User: How does this 66-residue minibinder sit on its target, 50S ribosomal protein L25 from Pirellulaceae?

Target: MAETLKATKREKTGKIANRNLRRDGKIPAVLYGDGKDVVHLELCAEQFDSIVRHGVKNITLEGDVSESVVMREVQWDTFGTEVLHVDFFRAGK

Starting design: SPAYMAAFYKRRTLKARPAAEIEAKKTKSPEAKRLIREIRKHYRKEEYDEELFDLLKRFFRIVKAQ

Backbone model:
């Protein structure tokens, strides 16, 4: 079963930008694969938290991109309770 | 699946336990002190569940803001 996740393209990257995103309730992410260019994204932290808790494997990104993806990597903070960053891999079609 | 969710919460909450005790010793927050009492109950009962995970998230958010 696939879940839909809103994703917004972002221009600012790096440590300070990512900290600012997280303060605002967002999670920095990256989308790659299928021979296409890397896209930098931001996600709603609350929406993604629900997805990762339920173990959803198939995700449909919507918003600034419209793609079927899988989570390739989830980076957790040192406490193990907050998500710091997500890698999405294009599932193709 | 229920099995996935149980494993998820167990892994996350067990990983968080050492840091929770370290921060509990440092905090002066009354709210954090209330939360750690509930957190410790879950650990004593070996209930590594969603409620414990949510308590830990709230606890860490408070102590990080200090």
């Amino acid at each position: 079963m696939a879940e839909t996740l809103k994703a917004t393209k972002r221009e600012k990257t790096g440590k300070i930008a990512n900290r600012n995103l997280r303060r605002d309730g967002k999670i920095p992410a990256v989308l790659y694969g299928d021979g296409k260019d890397v896209v930098h994204l931001e996600l709603c932290a609350e929406q993604f938290d629900s997805i990762v808790r339920h173990g959803v494997k198939n995700i449909t990104l919507e918003g600034d991109v419209s793609e079927s993806v899988v989570m390739r990597e989830v980076q957790w903070d040192t406490f193990g309770t907050e998500v710091l960053h997500v890698d999405f891999f294009r599932a193709g079609k | 699946s229920p099995a996935y969710m149980a494993a998820f919460y167990k892994r996350r909450t067990l990983k968080a336990r050492p840091a929770a005790e370290i921060e509990a010793k440092k905090t002066k927050s009354p709210e954090a002190k209330r939360l750690i009492r509930e957190i410790r109950k879950h650990y004593r009962k070996e209930e590594y569940d969603e409620e414990l995970f949510d308590l830990l998230k709230r606890f860490f958010r408070i102590v990080k803001a200090q």

Model: Every structure and binding outcome here comes from computation rather than experiment. On the binder's first helix, Tyr4, Met5, Phe8 and Tyr9 cover the target's Val52 to Gly55, while Arg12, Lys15, Ala19 and Glu23 follow target Trp76 and the loop carrying Phe79. The third helix also rests against that loop and forms salt bridges to target Asp49, Arg53 and Glu82. This design is the first incumbent, the best so far, on which the next mutant is built and judged.

User: Assume the binder has phenylalanine in place of Tyr9. Is binding predicted to drop?

Model: No, it is predicted to stay about level. Either ring lies against target Arg53, suggesting that the hydroxyl adds little. The incumbent keeps Tyr9.

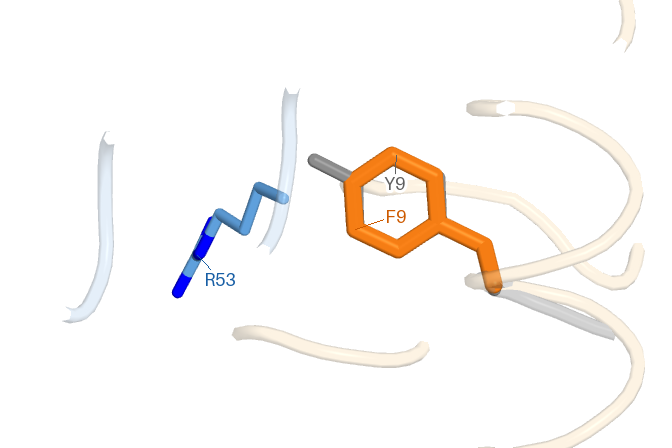
Phenylalanine in place of Tyr9 beside target Arg53, with the old side chain gray, the new one orange and the target blue. These views use one predicted model apiece and draw its polar contacts as dashes; the text follows the consensus of the predictions, so the two can differ.

User: Rate aspartate in place of Glu23.

Model: Harmful to predicted binding. Glu23 rests against target Phe79, and the mutant cannot be placed reliably. Aspartate keeps the charge but is one methylene shorter, so it may struggle to reach the ring. Glu23 stays.

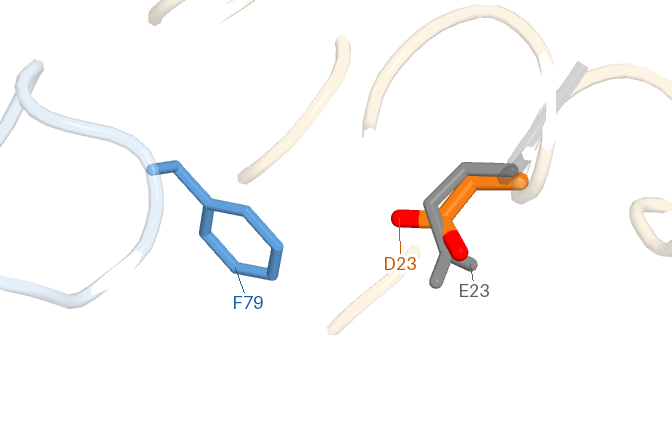
Aspartate in place of Glu23, with target Phe79.

User: Does methionine in place of Arg61 improve or worsen binding?

Model: It is predicted to worsen it greatly. Arg61 forms a salt bridge with target Glu82, which uncharged methionine cannot do. That loss is a plausible cause, though the mutant has no dependable bound model. Arg61 stays.

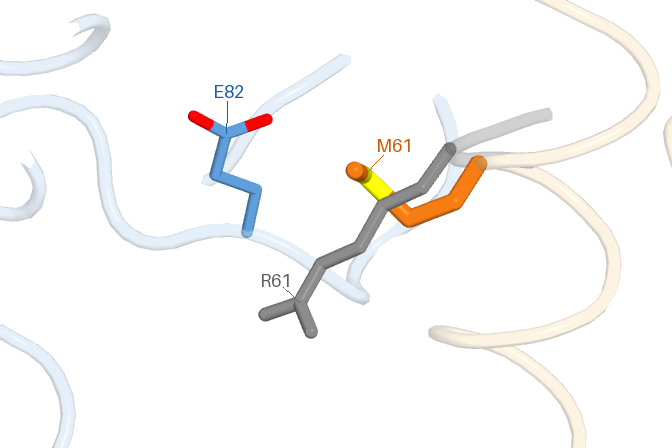
Methionine in place of Arg61, with target Glu82.

User: Characterise the effect of tyrosine in place of Phe8.

Model: Very unfavourable: predicted binding falls sharply. Phe8 nestles among target Val52, Arg53 and Trp76. The mutant's placement is uncertain, but an added hydroxyl might crowd this site or be buried without a partner. Phe8 stays.

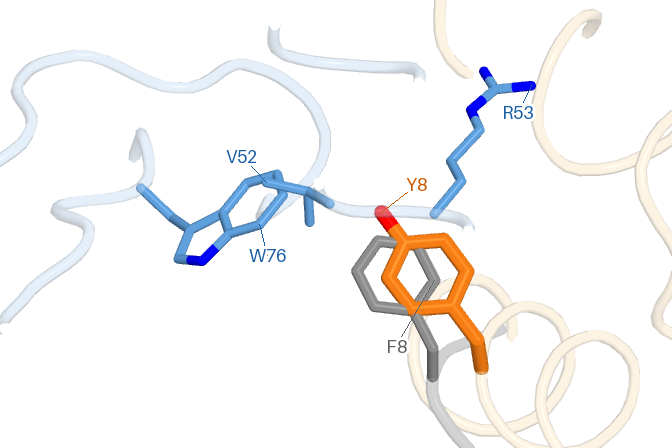
Tyrosine in place of Phe8, with target Val52, Arg53 and Trp76.

User: Is the binder improved by histidine in place of Ala19?

Model: It appears so; predicted binding rises. Alanine touches only target Phe79. Histidine keeps that contact, reaches target Thr78 and hydrogen-bonds to its backbone. This fuller hold on the loop seems to outweigh binder Lys15 easing away from target Gly80. The mutant becomes the incumbent.

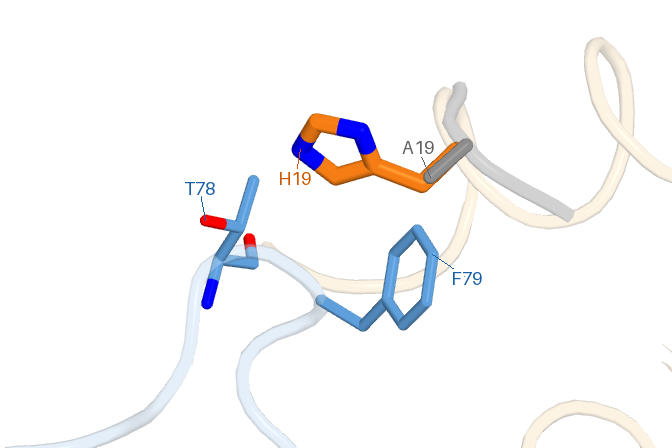
Histidine in place of Ala19, with target Thr78 and Phe79.

User: Should the mutant with lysine in place of Arg12 bind worse than the incumbent?

Model: Yes, it is expected to bind worse. Arginine lies on target Trp76 and hydrogen-bonds to the backbone of target Gly80; lysine keeps only the Trp76 contact. Binder Tyr4 and Phe8 also lose their hold on target Val52, and His19 its packing against target Thr78. Positive charge alone seems insufficient, so Arg12 stays.

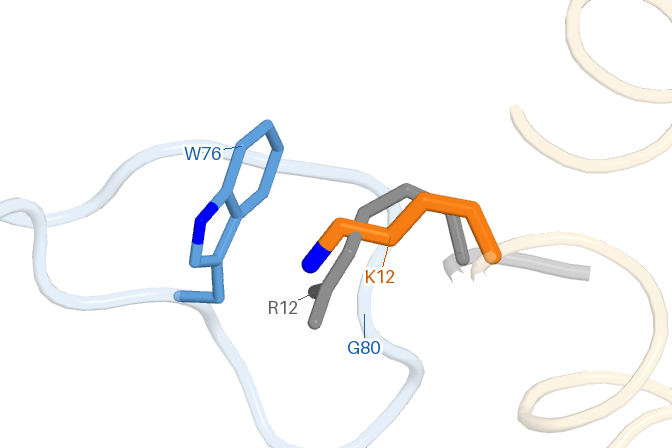
Lysine in place of Arg12, with target Trp76 and Gly80.

User: Suppose there is asparagine in place of Arg61. Does predicted binding drop?

Model: Yes, it is predicted to drop steeply. The salt bridge to target Glu82 disappears, and short, neutral asparagine finds no lasting contact. Together with the methionine mutant, this suggests a need for a long, positive side chain. Arg61 stays.

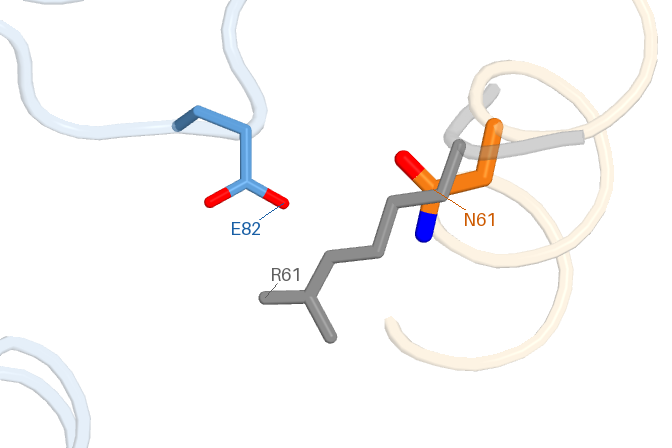
Asparagine in place of Arg61, with target Glu82.

User: How would you rate valine in place of Arg12?

Model: Very harmful, by prediction. No trustworthy bound arrangement emerges. Short, branched valine has no side-chain donor to replace arginine's bond to target Gly80, and probably reaches target Trp76 poorly. The incumbent stands.

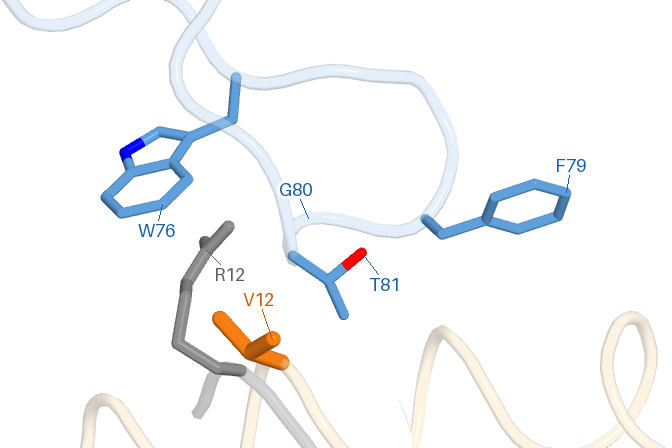
Valine in place of Arg12, with target Trp76, Phe79, Gly80 and Thr81.

User: Can you tell me whether isoleucine in place of Tyr4 improves or worsens binding?

Model: It worsens predicted binding severely. Tyrosine hydrogen-bonds to the backbone of target Val52 and spreads across Arg53, His54 and Gly55. Isoleucine touches only Gly55, presumably because it lacks both the broad ring and the hydroxyl. Tyr4 stays.

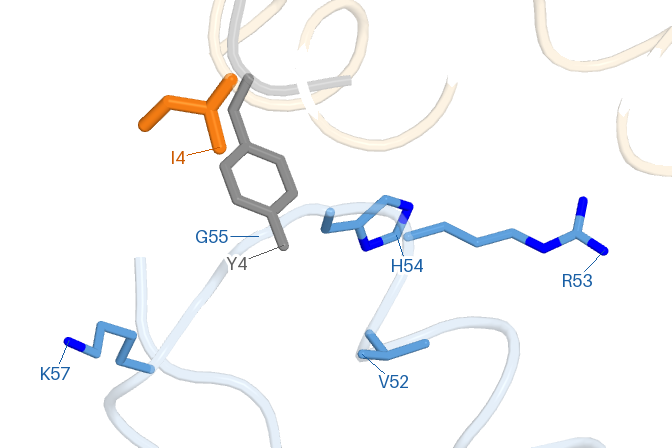
Isoleucine in place of Tyr4, with target Val52, Arg53, His54 and Gly55.

User: Characterise glutamine in place of Met5.

Model: Favourable: modelled binding improves. Both side chains lean on target His54, so the contacts do not explain the gain. A polar amide may simply suit the neighbouring imidazole better. Gln5 joins His19 in the incumbent.

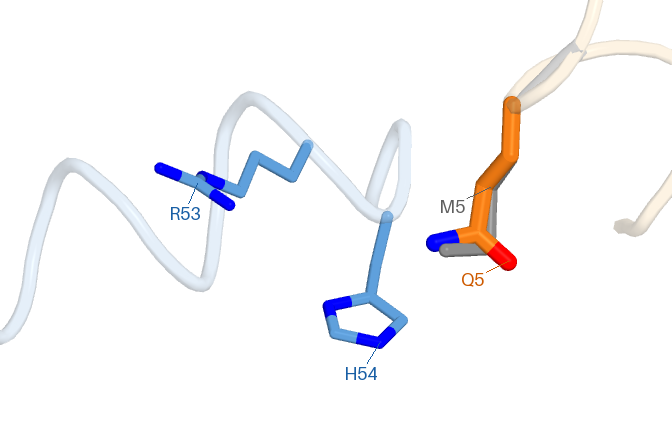
Glutamine in place of Met5, with target Arg53 and His54.

User: Is the binder improved by lysine in place of Glu38?

Model: It appears not; predicted binding hardly changes. Neither residue makes a stable target contact from this spot on the second helix, which may be why reversing the charge matters little. Glu38 stays.

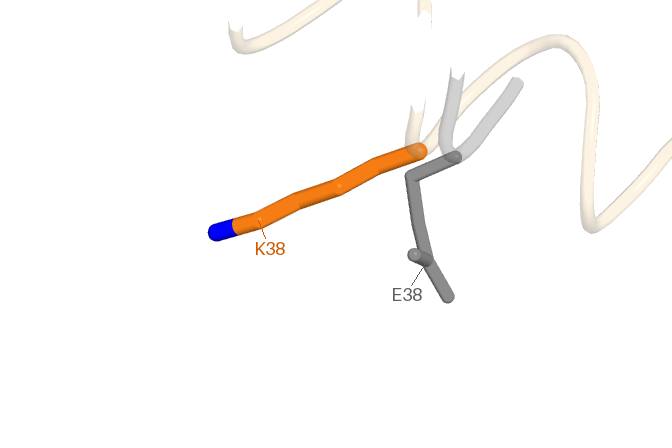
Lysine in place of Glu38, with no target residue near enough to draw.

User: Should glycine in place of Lys15 leave binding weaker than the incumbent's?

Model: Yes, it is predicted to be weaker. Lys15 only grazes target Thr78, Phe79 and Gly80, and glycine makes no persistent contact. Those light touches may count, or flexible glycine may loosen the helix between binder Arg12 and His19. Lys15 stays.

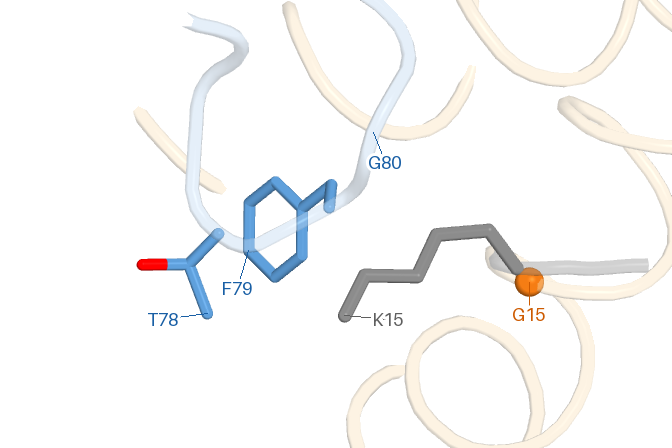
Glycine in place of Lys15, with target Thr78, Phe79 and Gly80.

User: Assume glutamine in place of Arg12. Is binding predicted to fall?

Model: Yes, it is predicted to fall a long way. Glutamine preserves the hydrogen bond to target Gly80 but gives up Trp76. Binder Phe8 also loses target Val52, although Lys15 settles against target Gly80. The hydrogen bond alone apparently cannot replace arginine's combination of bonding and packing. Arg12 stays.

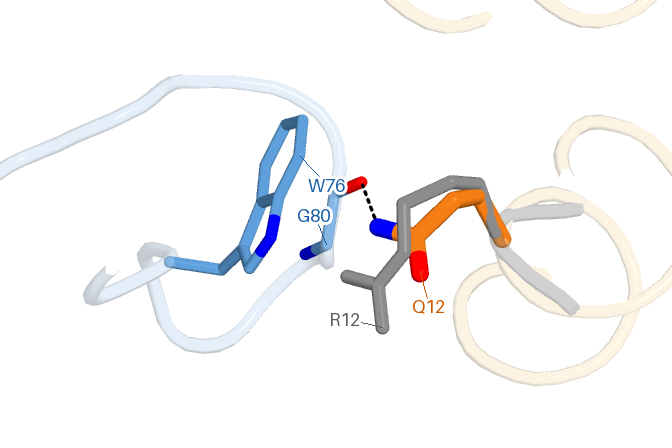
Glutamine in place of Arg12, with target Trp76 and Gly80.

User: Rate lysine in place of Glu46 as a mutation.

Model: Beneficial, according to the prediction. This binder loop position has no consistent target contact before or after, so contacts offer no explanation. The shift in overall charge might contribute. The incumbent now carries Lys46 alongside Gln5 and His19.

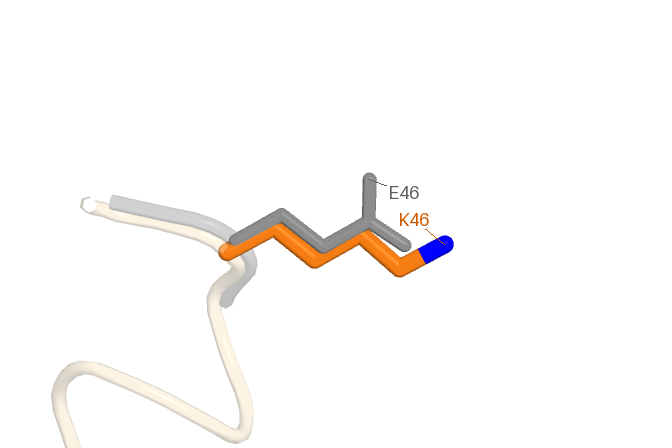
Lysine in place of Glu46, with no target residue near enough to draw.

User: On this incumbent, does lysine in place of Glu38 improve or worsen binding?

Model: Neither; the prediction again looks neutral. Both side chains remain out of steady reach of the target, and the mutation is not carried forward.

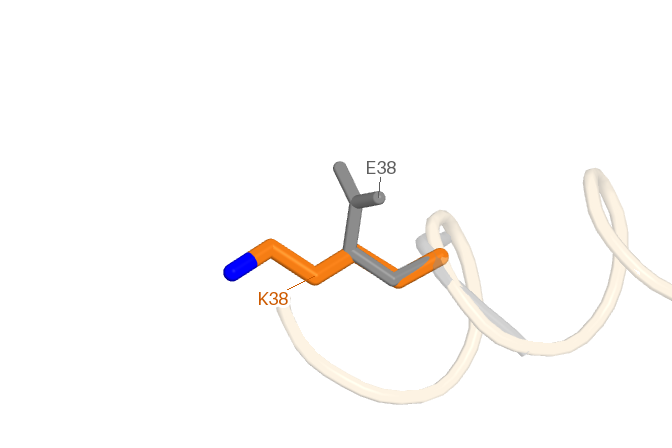
Lysine in place of Glu38, with no target residue in drawing range.

User: Characterise the effect of glutamate in place of Ile22.

Model: Neutral: computed binding is essentially unaltered. Although on the first helix, neither residue holds a contact with the target, which probably lets a charge replace a hydrophobic group. Ile22 stays.

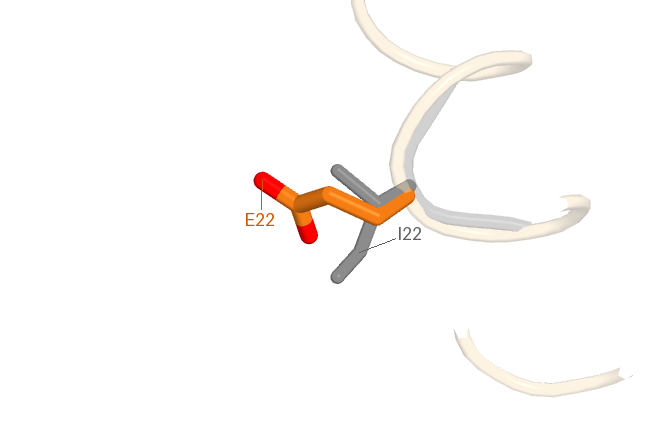
Glutamate in place of Ile22, with no target residue close enough to show.

User: With Lys46 present, is the binder improved by glutamine in place of Arg12?

Model: It appears not; predicted binding worsens, though less drastically than before. Glutamine again keeps the bond to target Gly80 and loses Trp76, supporting the idea that arginine's long side chain and flat, charged tip suit that indole ring. Arg12 stays.

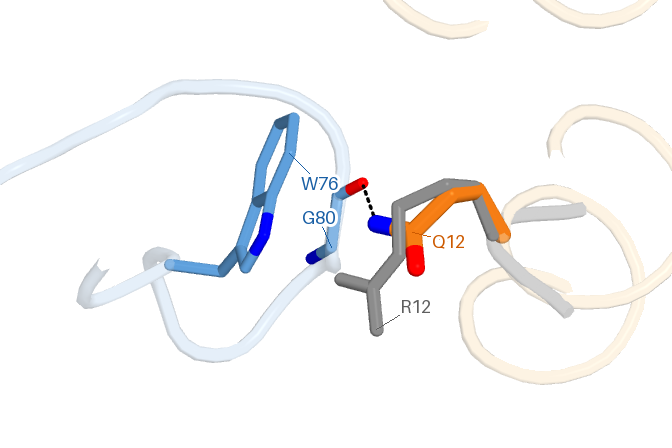
Glutamine in place of Arg12, beside target Trp76 and Gly80.

User: Should the mutant with threonine in place of His19 bind worse than the incumbent?

Model: Yes, it is expected to bind far worse. Threonine still touches target Phe79 but loses both the packing and the backbone hydrogen bond at Thr78, probably for lack of reach. Binder Glu23 also leaves target Phe79, while Gln5 regains a contact with target His54 that the incumbent lacks. His19 stays.

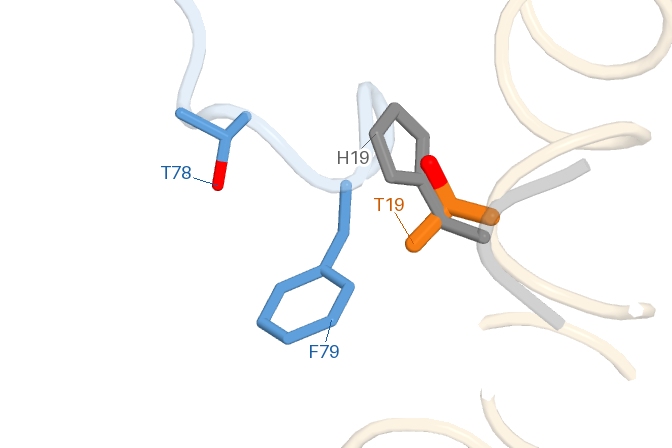
Threonine in place of His19, with target Thr78 and Phe79.

User: Which design comes out best overall?

Model: The one with glutamine in place of Met5, histidine in place of Ala19 and lysine in place of Glu46. It is predicted to bind far better than the starting design, and its interface is modelled with confidence.

Final design: SPAYQAAFYKRRTLKARPHAEIEAKKTKSPEAKRLIREIRKHYRKKEYDEELFDLLKRFFRIVKAQ

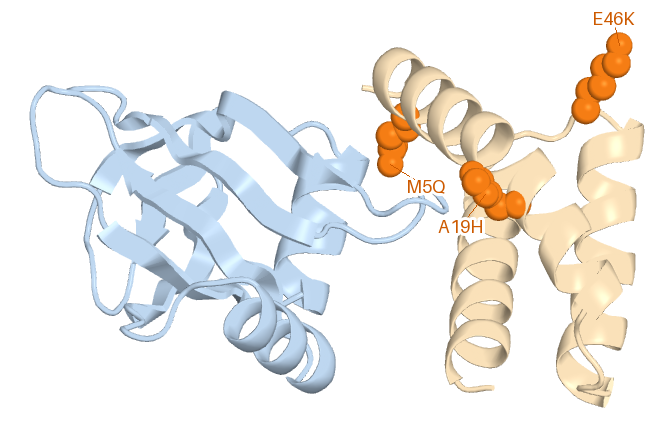
The whole final complex, with the target pale blue, the binder pale orange and the side chains that differ from the start as orange spheres.

User: What does this target want from a binder?

Model: The predictions favour first-helix side chains that both pack against the target and hydrogen-bond to its backbone: Tyr4 at target Val52 to Gly55, Arg12 at target Trp76 and Gly80, and His19 at target Thr78 and Phe79. They prefer phenylalanine to tyrosine at binder position 8, accept either at 9, and prefer glutamate's length at 23.

On the third helix, they favour Arg61 paired with target Glu82. Binder Glu50 and Asp54 pair with target Arg53, Lys57 with target Glu82 and Lys64 with target Asp77, while binder Phe53 and Phe60 supply packing, though no mutant tests these six. Gln5 and Lys46 help for reasons the contacts leave open, and positions 22 and 38 tolerate the charge changes tried.

The predictions argue against shortening the side chains that reach the target's backbone, neutralising position 61, adding a hydroxyl to Phe8, or putting glycine at helical position 15.